# Reading a Nanobody Interface on a Burkholderiales ATPase

A histidine sits on a helical surface, with leucines and charged side chains for neighbours. This is the site a nanobody (VHH) is designed against on the target, an ATPase with chaperone activity from Burkholderiales.

Target sequence: MSDEYQIHVPPSFYALYTDARQRLTVPLAELRQRSELCEDLAQHLSERAAAQHFGTGASTGSVLADCLRGLQAGPVVTPAEAVWVVHRLAELLGWPFLEPDDGQASAGD

Starting nanobody: QVQLVESGGGLVQAEGSLRLSCLVSGDVSSYIIMGWYRQAPGKQREFVARIWNDGETYYADSVRGRFTISKDNSKKTLYLQMGSLQPEDTAVYYCRLLARRRYWGQGTQVTVSS

Predicted structure:
């Protein structure tokens, strides 16, 4: 595990594949493959999201929500991966990221 | 089990045109993106054009207005129509597919003579 520069598995992505006892739930090679796919997808989606926001005037929040719904409807990524991808693309664009399912539920203190 | 096979490359004079094809064979049930990349000798591979499964397209600035990406899902084929070719477009062109896994073709050579 000593050379992460060549694989680039972010801690936030790694966390998607740990159980309640913080043990990895998939082989490391699979984790790396999923991480690379999701990063690649976030890079491509950032292009599309920017075009949508600036071209149509849609808010950044609505654009991100649409991206999330699209990813979760398809078979390419898991639901947890879809959230990671949308968070990552927001980072790439410098946009705030709001939890789409958590916006109402997080009103409590 | 998935293979991408490019064809249509060759030698062409400057200002000429070529059409590249990429046939997707094997068991691919769905995809998100197909695209073209290129690599000139001694340079890093660079993005050329991308098409999403719903038809939306994106282009590198260096080819915008000269190249057109398209697809035919019934033939499982991706196309790149290249017009107004310049010597700087000389490269090996690679087809790419983003699905449950990432796939690359073996490339086709495009050479533009002055």
């Amino acid at each position: 595990m000593s050379d992460e520069y060549q694989i680039h598995v972010p801690p936030s992505f790694y966390a998607l594949y740990t159980d309640a006892r913080q043990r990895l739930t998939v082989p490391l090679a699979e984790l790396r493959q999923r991480s690379e796919l999701c990063e690649d997808l976030a890079q491509h989606l950032s292009e599309r999201a920017a075009a949508q926001h600036f071209g149509t005037g849609a808010s950044t929040g609505s654009v991100l929500a649409d991206c999330l719904r699209g990813l979760q409807a398809g078979p390419v990524v898991t639901p947890a991966e879809a959230v990671w991808v949308v968070h990552r693309l927001a980072e790439l664009l410098g946009w705030p990221f709001l939890e789409p399912d958590d916006g109402q539920a997080s009103a409590g203190d | 089990q998935v293979q991408l096979v490019e064809s249509g490359g060759g030698l062409v004079q400057a200002e000429g045109s070529l059409r590249l094809s990429c046939l997707v064979s094997g068991d691919v049930s769905s995809y998100i993106i197909m695209g073209w990349y290129r690599q000139a000798p001694g340079k890093q591979r660079e993005f050329v054009a991308r098409i999403w499964n719903d038809g939306e397209t994106y282009y590198a600035d260096s080819v915008r207005g000269r190249f057109t990406i398209s697809k035919d899902n019934s033939k499982k084929t991706l196309y790149l129509q290249m017009g107004s070719l310049q010597p700087e477009d000389t490269a090996v062109y690679y087809c790419r597919l983003l699905a449950r896994r990432r796939y690359w073709g073996q490339g086709t050579q495009v050479t533009v003579s002055s």

Structures and binding effects alike come from computer predictions of the complex, not from measurements. Numbering is sequential along each chain. Every replacement is in the nanobody, and each mutant is built on and compared with the current lead, the best design so far.

## CDR3 and the target's helical face

Q: What do Leu98→Trp and Arg100→Tyr, both in CDR3, do to the starting design?

A: The mutant comes out ahead in the prediction and becomes the current lead. Leu98 lies against target Leu37 and Leu41; Trp98 touches target Leu37 and His44 and hydrogen-bonds to Asp40. Tyr100 keeps the backbone hydrogen bond to target Arg34, rests against that residue and hydrogen-bonds to target Glu30. Binder Arg96 loses its salt bridge to Asp40. Rings bearing polar groups plausibly suit this mixed surface, though neither replacement is isolated.

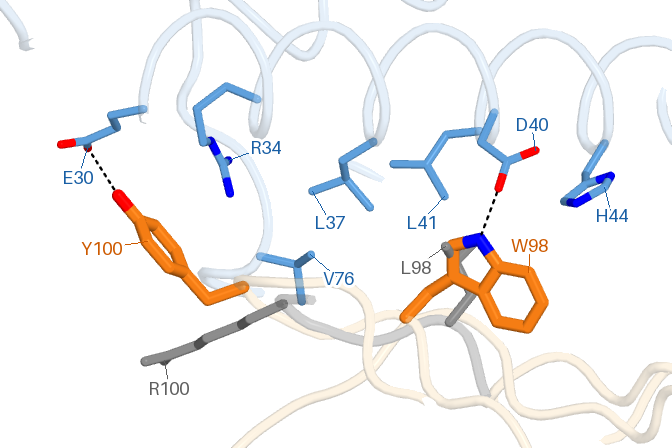
Leu98→Trp and Arg100→Tyr near target Glu30, Arg34, Asp40 and His44, with old side chains gray, new ones orange and target residues blue. Only one of the repeated predictions is pictured each time, with dashes for its possible hydrogen bonds; the discussion ignores those that don't recur across predictions.

Q: How does Ser30→Trp in CDR1 fare alongside Arg50→Gln in CDR2?

A: The pair is predicted to impair binding severely. Trp30 extends serine's contact with target Pro75 to Gly74 and Val76. Neutral Gln50 keeps the hydrogen bond to target His44 but loses the salt bridge to Glu47, while binder Ile32 leaves target Leu41. These losses may outweigh the added contact.

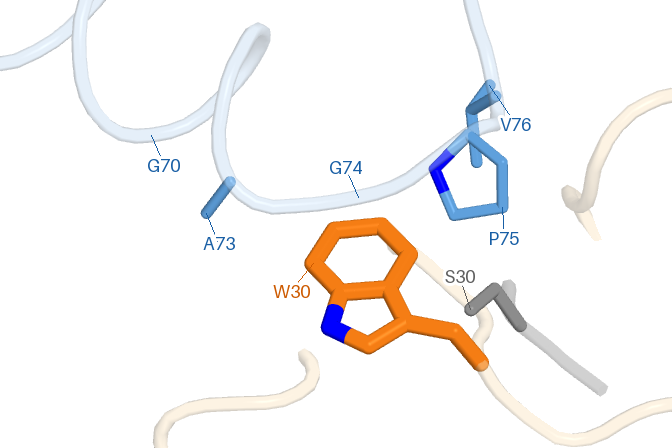
Ser30→Trp beside target Gly74, Pro75 and Val76.

## CDR2 and CDR3, from target Asp40 to Arg48

Q: What follows from Asp54→Gln in CDR2 with Trp98→Asn?

A: This mutant falls far behind in the prediction, with no reliable placement on the target. Glutamine lacks the charge that pairs Asp54 with target Arg48, and asparagine lacks the broad ring spanning target Leu37 and His44. Either could be responsible.

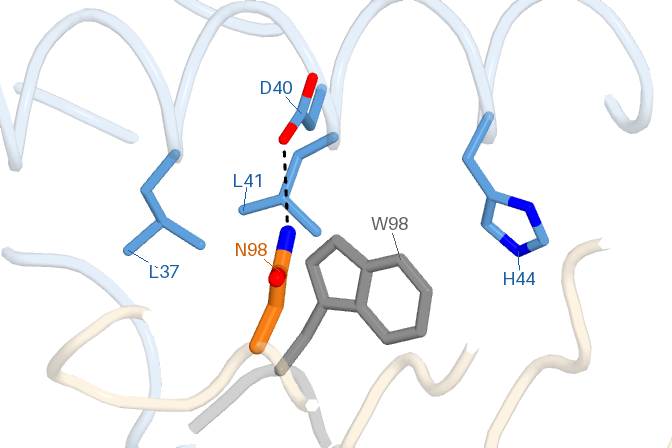
Trp98→Asn with target Leu37, Asp40, Leu41 and His44.

Q: What is the effect of Tyr58→His in CDR2 and Arg101→Lys in CDR3?

A: Predicted binding is about the same, and the current lead stays. Histidine rests against target Arg48 as tyrosine does, and lysine, like arginine, only grazes target Gln33.

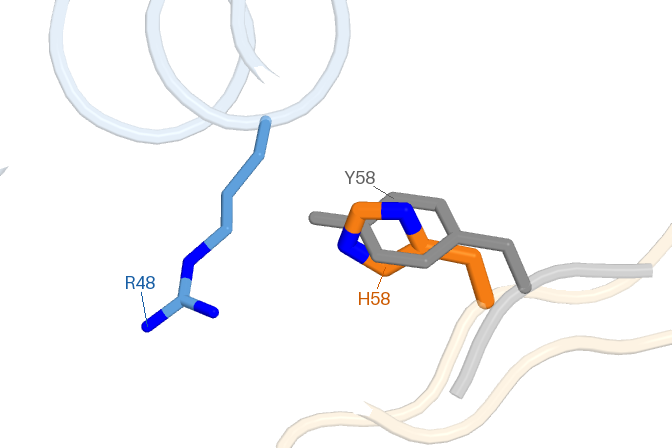
Tyr58→His beside target Arg48.

Q: How does Glu56→Asp in CDR2 combine with Trp98→Leu?

A: Together they are predicted to diminish binding sharply, and the modelled complex is uncertain. Aspartate shortens the side chain that pairs with target Arg48 but keeps its charge. Leucine cannot supply tryptophan's hydrogen bond to target Asp40, which may be the greater cost.

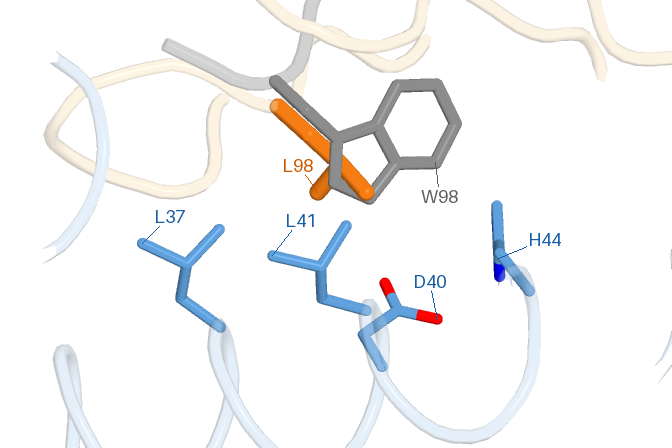
Trp98→Leu with target Leu37, Asp40, Leu41 and His44.

Q: What happens with Arg96→Gly and Ala99→Ile in CDR3?

A: The mutant is predicted to bind far more weakly, and no dependable pose emerges. In the current lead, Arg96 only brushes target Asp40, and Ala99 hardly reaches target Leu37 and Val76, so contacts do not explain the result. Glycine's flexibility or isoleucine's bulk might disturb the loop.

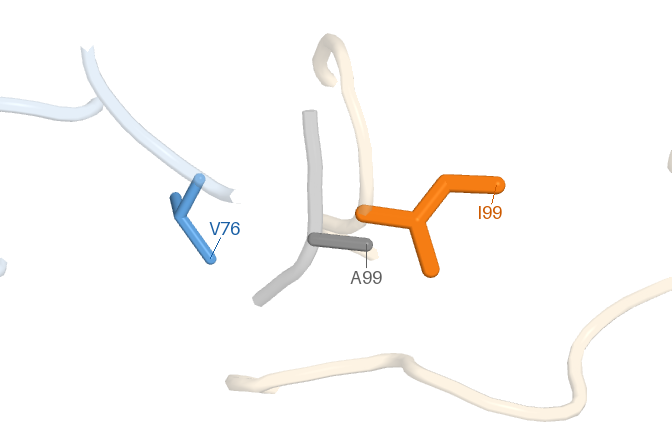
Ala99→Ile near target Val76.

Q: Where do Glu56→Asp and Tyr58→Asp leave the design?

A: They are predicted to improve binding, and both are carried forward. Asp56 keeps the salt bridge to target Arg48, although neither position now packs against it and Asp58 has no steady partner. Binder Arg96 regains its bridge to target Asp40, and binder Trp98 gains contact with target Leu41, so the benefit may be indirect. Since Asp56 is tolerated here, Trp98→Leu looks the likelier cause of the earlier setback.

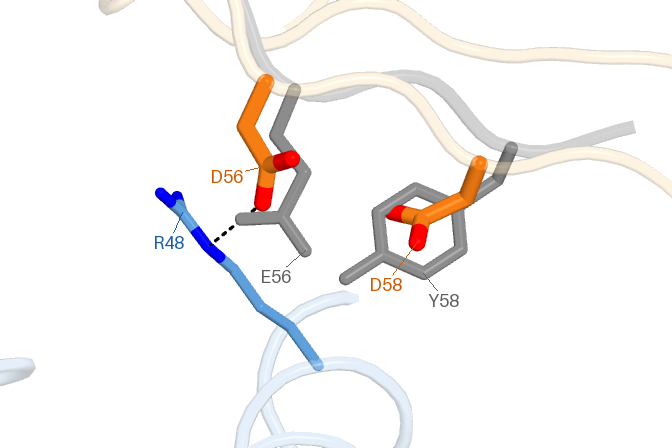
Glu56→Asp and Tyr58→Asp beside target Arg48.

## Around target His44 and Arg34

Q: What comes of Trp52→Tyr in CDR2 with Tyr100→Arg?

A: Predicted binding drops steeply, leaving no trustworthy pose. Trp52 covers target His44, Leu45 and Arg48, a span that tyrosine may be too small to fill. Arg100 also removes the ring lying against target Arg34 and could bring like charges together.

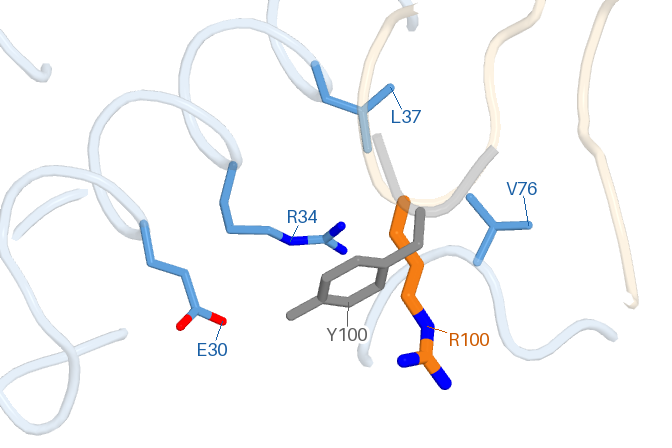
Tyr100→Arg, laid onto the earlier design's pose, near target Glu30, Arg34, Leu37 and Val76.

Q: And if Trp52→Tyr is paired with Arg50→Ser?

A: This mutant also comes out far behind in the prediction and cannot be placed with confidence. Besides shrinking the ring, it removes the charge that pairs Arg50 with target Glu47. The two effects cannot be separated.

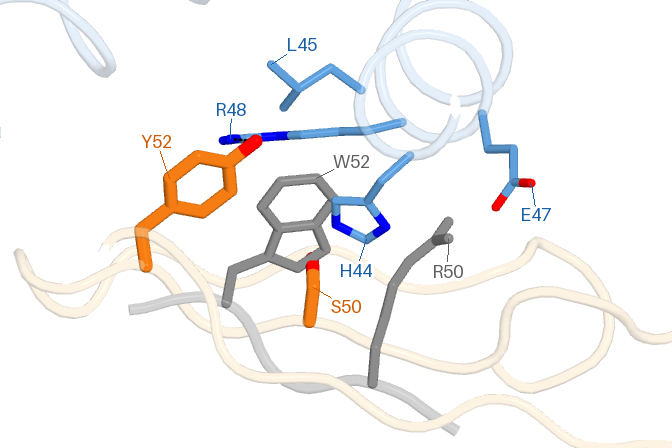
Trp52→Tyr and Arg50→Ser with target His44, Leu45, Glu47 and Arg48.

Q: What about Arg50→Ser with Tyr100→Arg?

A: The combination is predicted to impair binding greatly. Ser50 loses arginine's links to target His44 and Glu47, and Arg100 loses tyrosine's links to target Glu30 and Arg34. Binder Ile33 and Trp52 leave His44, and binder Asp54 parts from target Arg48. New contacts, including a hydrogen bond from binder Tyr37 to His44, apparently fail to compensate.

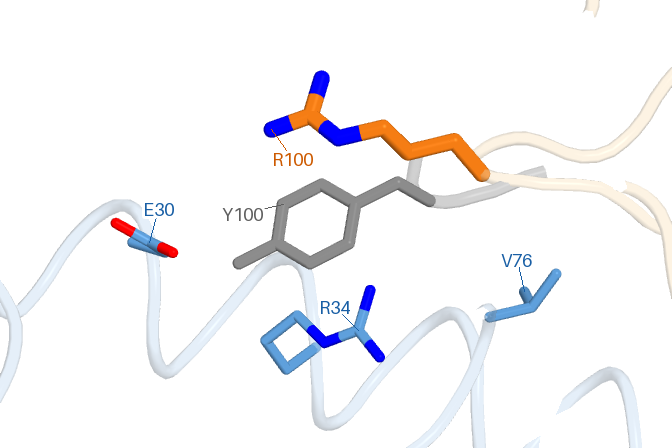
Tyr100→Arg near target Glu30, Arg34 and Val76.

## CDR3 and CDR1, from target Glu36 to Val76

Q: How do Asp54→Glu and, in CDR3, Arg102→Ser perform?

A: Much weaker binding is predicted, with no settled pose. Arg102 lies along target Glu36, Leu37 and Asp40 and forms salt bridges with both acids. Serine has neither the reach nor the charge, making it a likelier culprit than the lengthened acid at binder position 54.

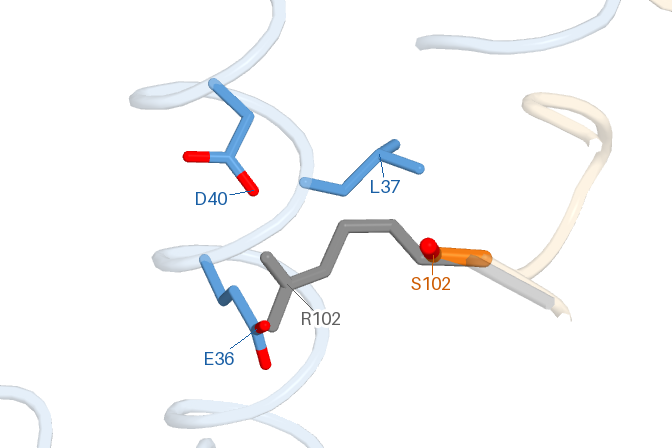
Arg102→Ser with target Glu36, Leu37 and Asp40.

Q: What do Ala99→Gly and Tyr100→Asp change?

A: The prediction is roughly level, and neither is kept. Gly99, like alanine, only skims target Leu37 and Val76. Asp100 gives up tyrosine's side-chain contacts but retains the backbone hydrogen bond to target Arg34, while binder Trp98 adds packing against target Asp40. The tyrosine ring thus seems dispensable here.

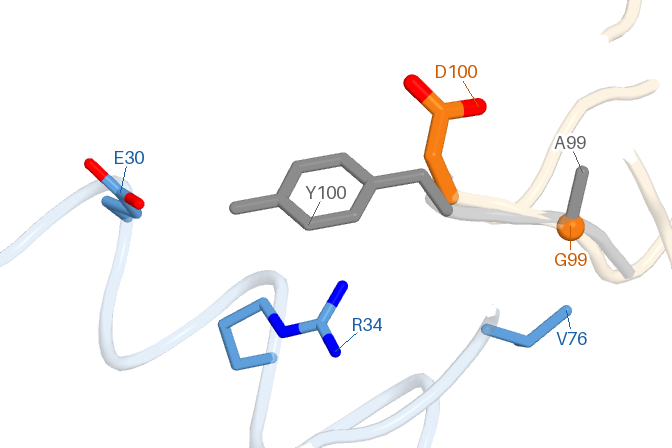
Tyr100→Asp and Ala99→Gly near target Glu30, Arg34 and Val76.

Q: How does the design respond to Ser30→Tyr and Arg102→Phe?

A: It lands far behind in the prediction. Tyr30 spreads from target Pro75 onto Gly74 and Val76. Phe102 still touches target Glu36 and Leu37 but forms no salt bridges, and binder Trp98 and Tyr100 lose their hydrogen bonds to target Asp40 and Glu30, respectively. Bulk appears a poor substitute for charge beside these acids.

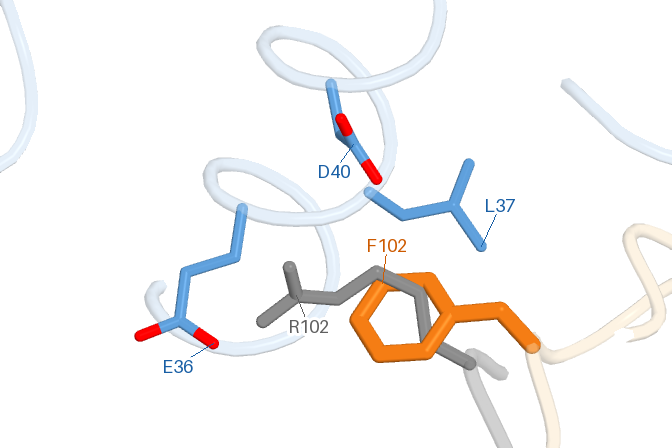
Arg102→Phe with target Glu36, Leu37 and Asp40.

Q: What results from Tyr31→Ile in CDR1 with Arg96→Gly?

A: They are predicted to diminish binding substantially. Ile31 loses a faint touch on target Val76, and Gly96 loses the salt bridge to target Asp40. Binder Trp98 trades packing on target Leu41 for Asp40, and binder Arg102 leaves target Leu37. Both Gly96 mutants fare badly, suggesting that arginine helps organize CDR3, though neither isolates it.

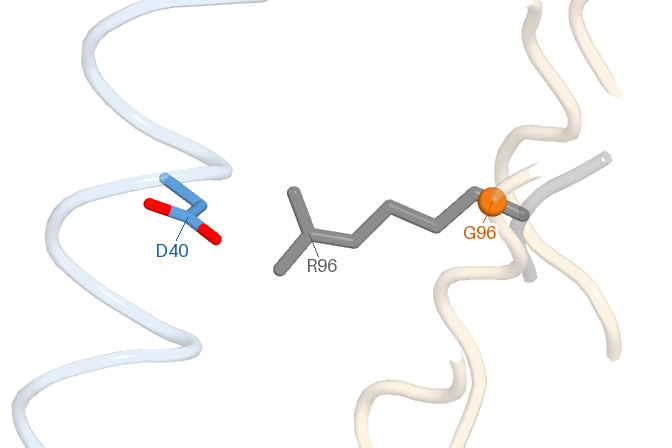
Arg96→Gly beside target Asp40.

Q: How do Tyr31→Lys and Arg101→Leu compare with the current lead?

A: The mutant is predicted to bind much more weakly, and its position on the target is unresolved. The original side chains make only glancing contact with target Val76 and Gln33, so direct contacts offer no explanation.

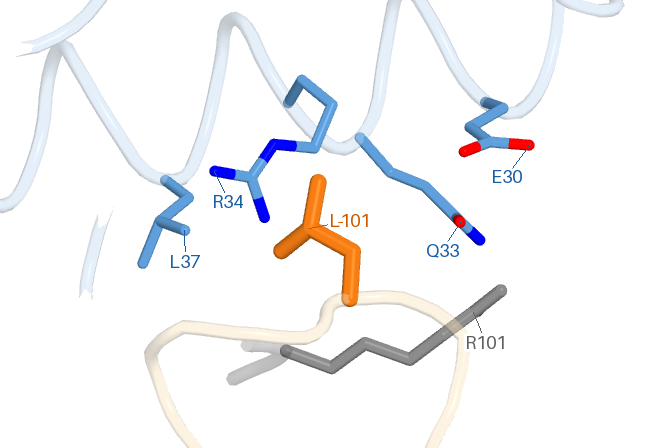
Arg101→Leu near target Glu30, Gln33, Arg34 and Leu37.

## CDR2 and CDR3 along the helical face

Q: What is the outcome of Arg50→Ser with Trp52→Phe?

A: A large loss of binding is predicted, without a credible pose. Serine cannot form arginine's salt bridge to target Glu47, and phenylalanine offers less surface to target His44, Leu45 and Arg48. Every smaller ring tried at binder position 52 fares poorly, though always alongside another replacement.

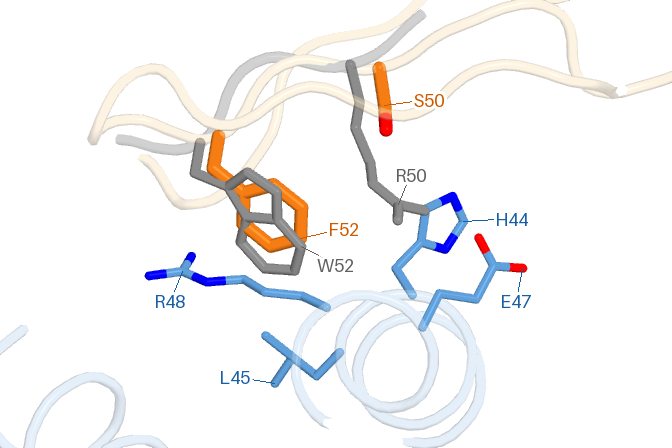
Trp52→Phe and Arg50→Ser with target His44, Leu45, Glu47 and Arg48.

Q: What is the outcome of Arg50→Ser with Asp58→Gly?

A: This pair is predicted to boost binding, and the mutant becomes the current lead. The pose shifts: Ser50 lacks the bridge to target Glu47 but hydrogen-bonds to His44 and Arg48. Gly58 replaces an unpartnered aspartate and lightly touches target Arg48 and Gln52. Binder framework residue Tyr37 now hydrogen-bonds to His44 and Glu47, while binder Trp52 leaves His44 and binder Asp54 and Asp56 release Arg48. Smaller side chains may permit this new seating. The other Ser50 mutants all fall far behind, so serine's value seems to depend on its companions.

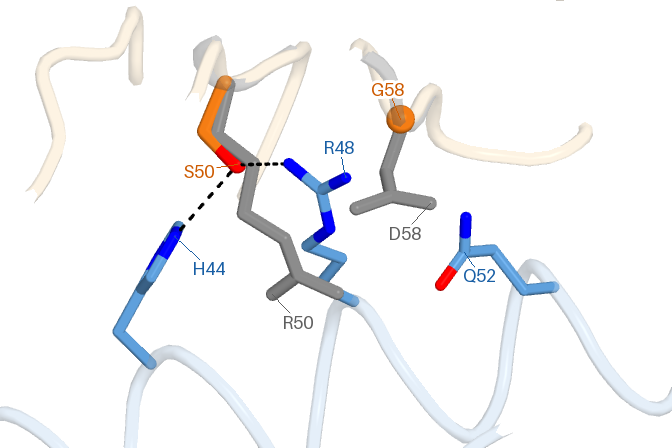
Arg50→Ser and Asp58→Gly, with the old binder laid onto the new pose, near target His44, Arg48 and Gln52.

Q: What do Arg101→Tyr and Arg102→Tyr bring?

A: They are predicted to impair binding heavily, and no convincing complex forms. Arg101 scarcely meets target Gln33, whereas Arg102 bridges target Glu36 and Asp40. Losing that charge pairing is the likelier cause, consistent with the serine and phenylalanine mutants at this position.

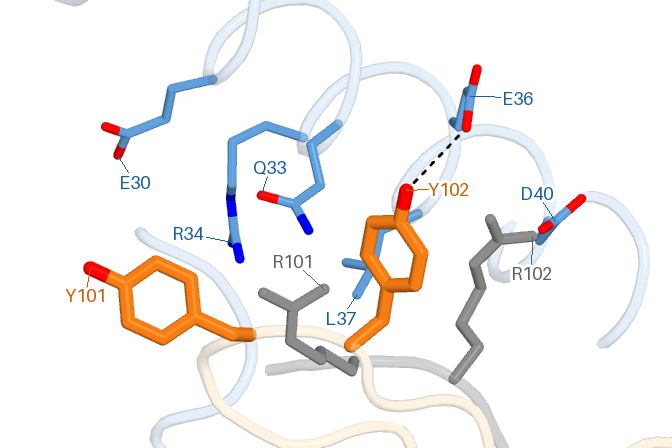
Arg102→Tyr and Arg101→Tyr near target Gln33, Glu36, Leu37 and Asp40.

## The whole interface

The best design overall carries Arg50→Ser, Glu56→Asp, Tyr58→Gly (by way of aspartate), Leu98→Trp and Arg100→Tyr. It is predicted to bind far more tightly than the starting nanobody, with a confidently modelled interface.

Final nanobody: QVQLVESGGGLVQAEGSLRLSCLVSGDVSSYIIMGWYRQAPGKQREFVASIWNDGDTGYADSVRGRFTISKDNSKKTLYLQMGSLQPEDTAVYYCRLWAYRRYWGQGTQVTVSS

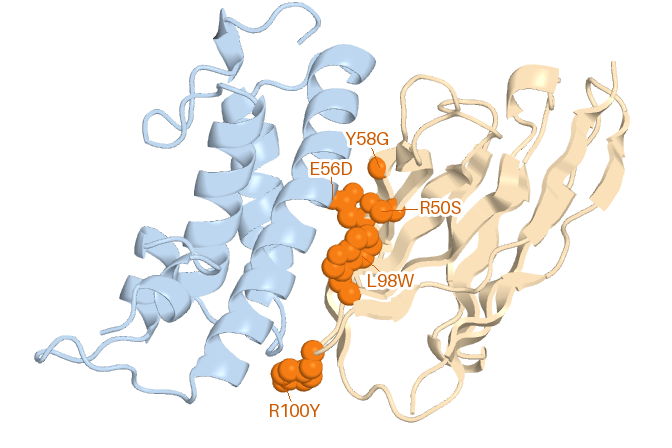
The final complex, with the target pale blue, the binder pale orange and side chains that differ from the start as orange spheres.

The predictions favor arginines at binder positions 96 and 102, both pairing with target Asp40 and the latter also with Glu36. They also favor two binder tryptophans. Trp98 rests on target Leu41 and His44 while hydrogen-bonding to Asp40, and Trp52 covers target Leu45, Arg48, Cys67, Gly70 and Leu71.

In CDR2, small Ser50 and Gly58 are favored together, in a pose where framework Tyr37 and Phe47 meet target His44 and Glu47, and binder Asp54 and Asp56 pair with target Arg69. Binder position 100 seems more tolerant, and its tyrosine ends up against target Val76.

The predictions argue against neutral replacements at binder position 102, glycine at 96, smaller side chains at 52 or 98, and a return to arginine at 100. Larger rings at binder position 30 do not rescue mutants that lose salt bridges elsewhere. All these preferences are inferred from paired replacements, so each may depend on its neighbours and on the pose.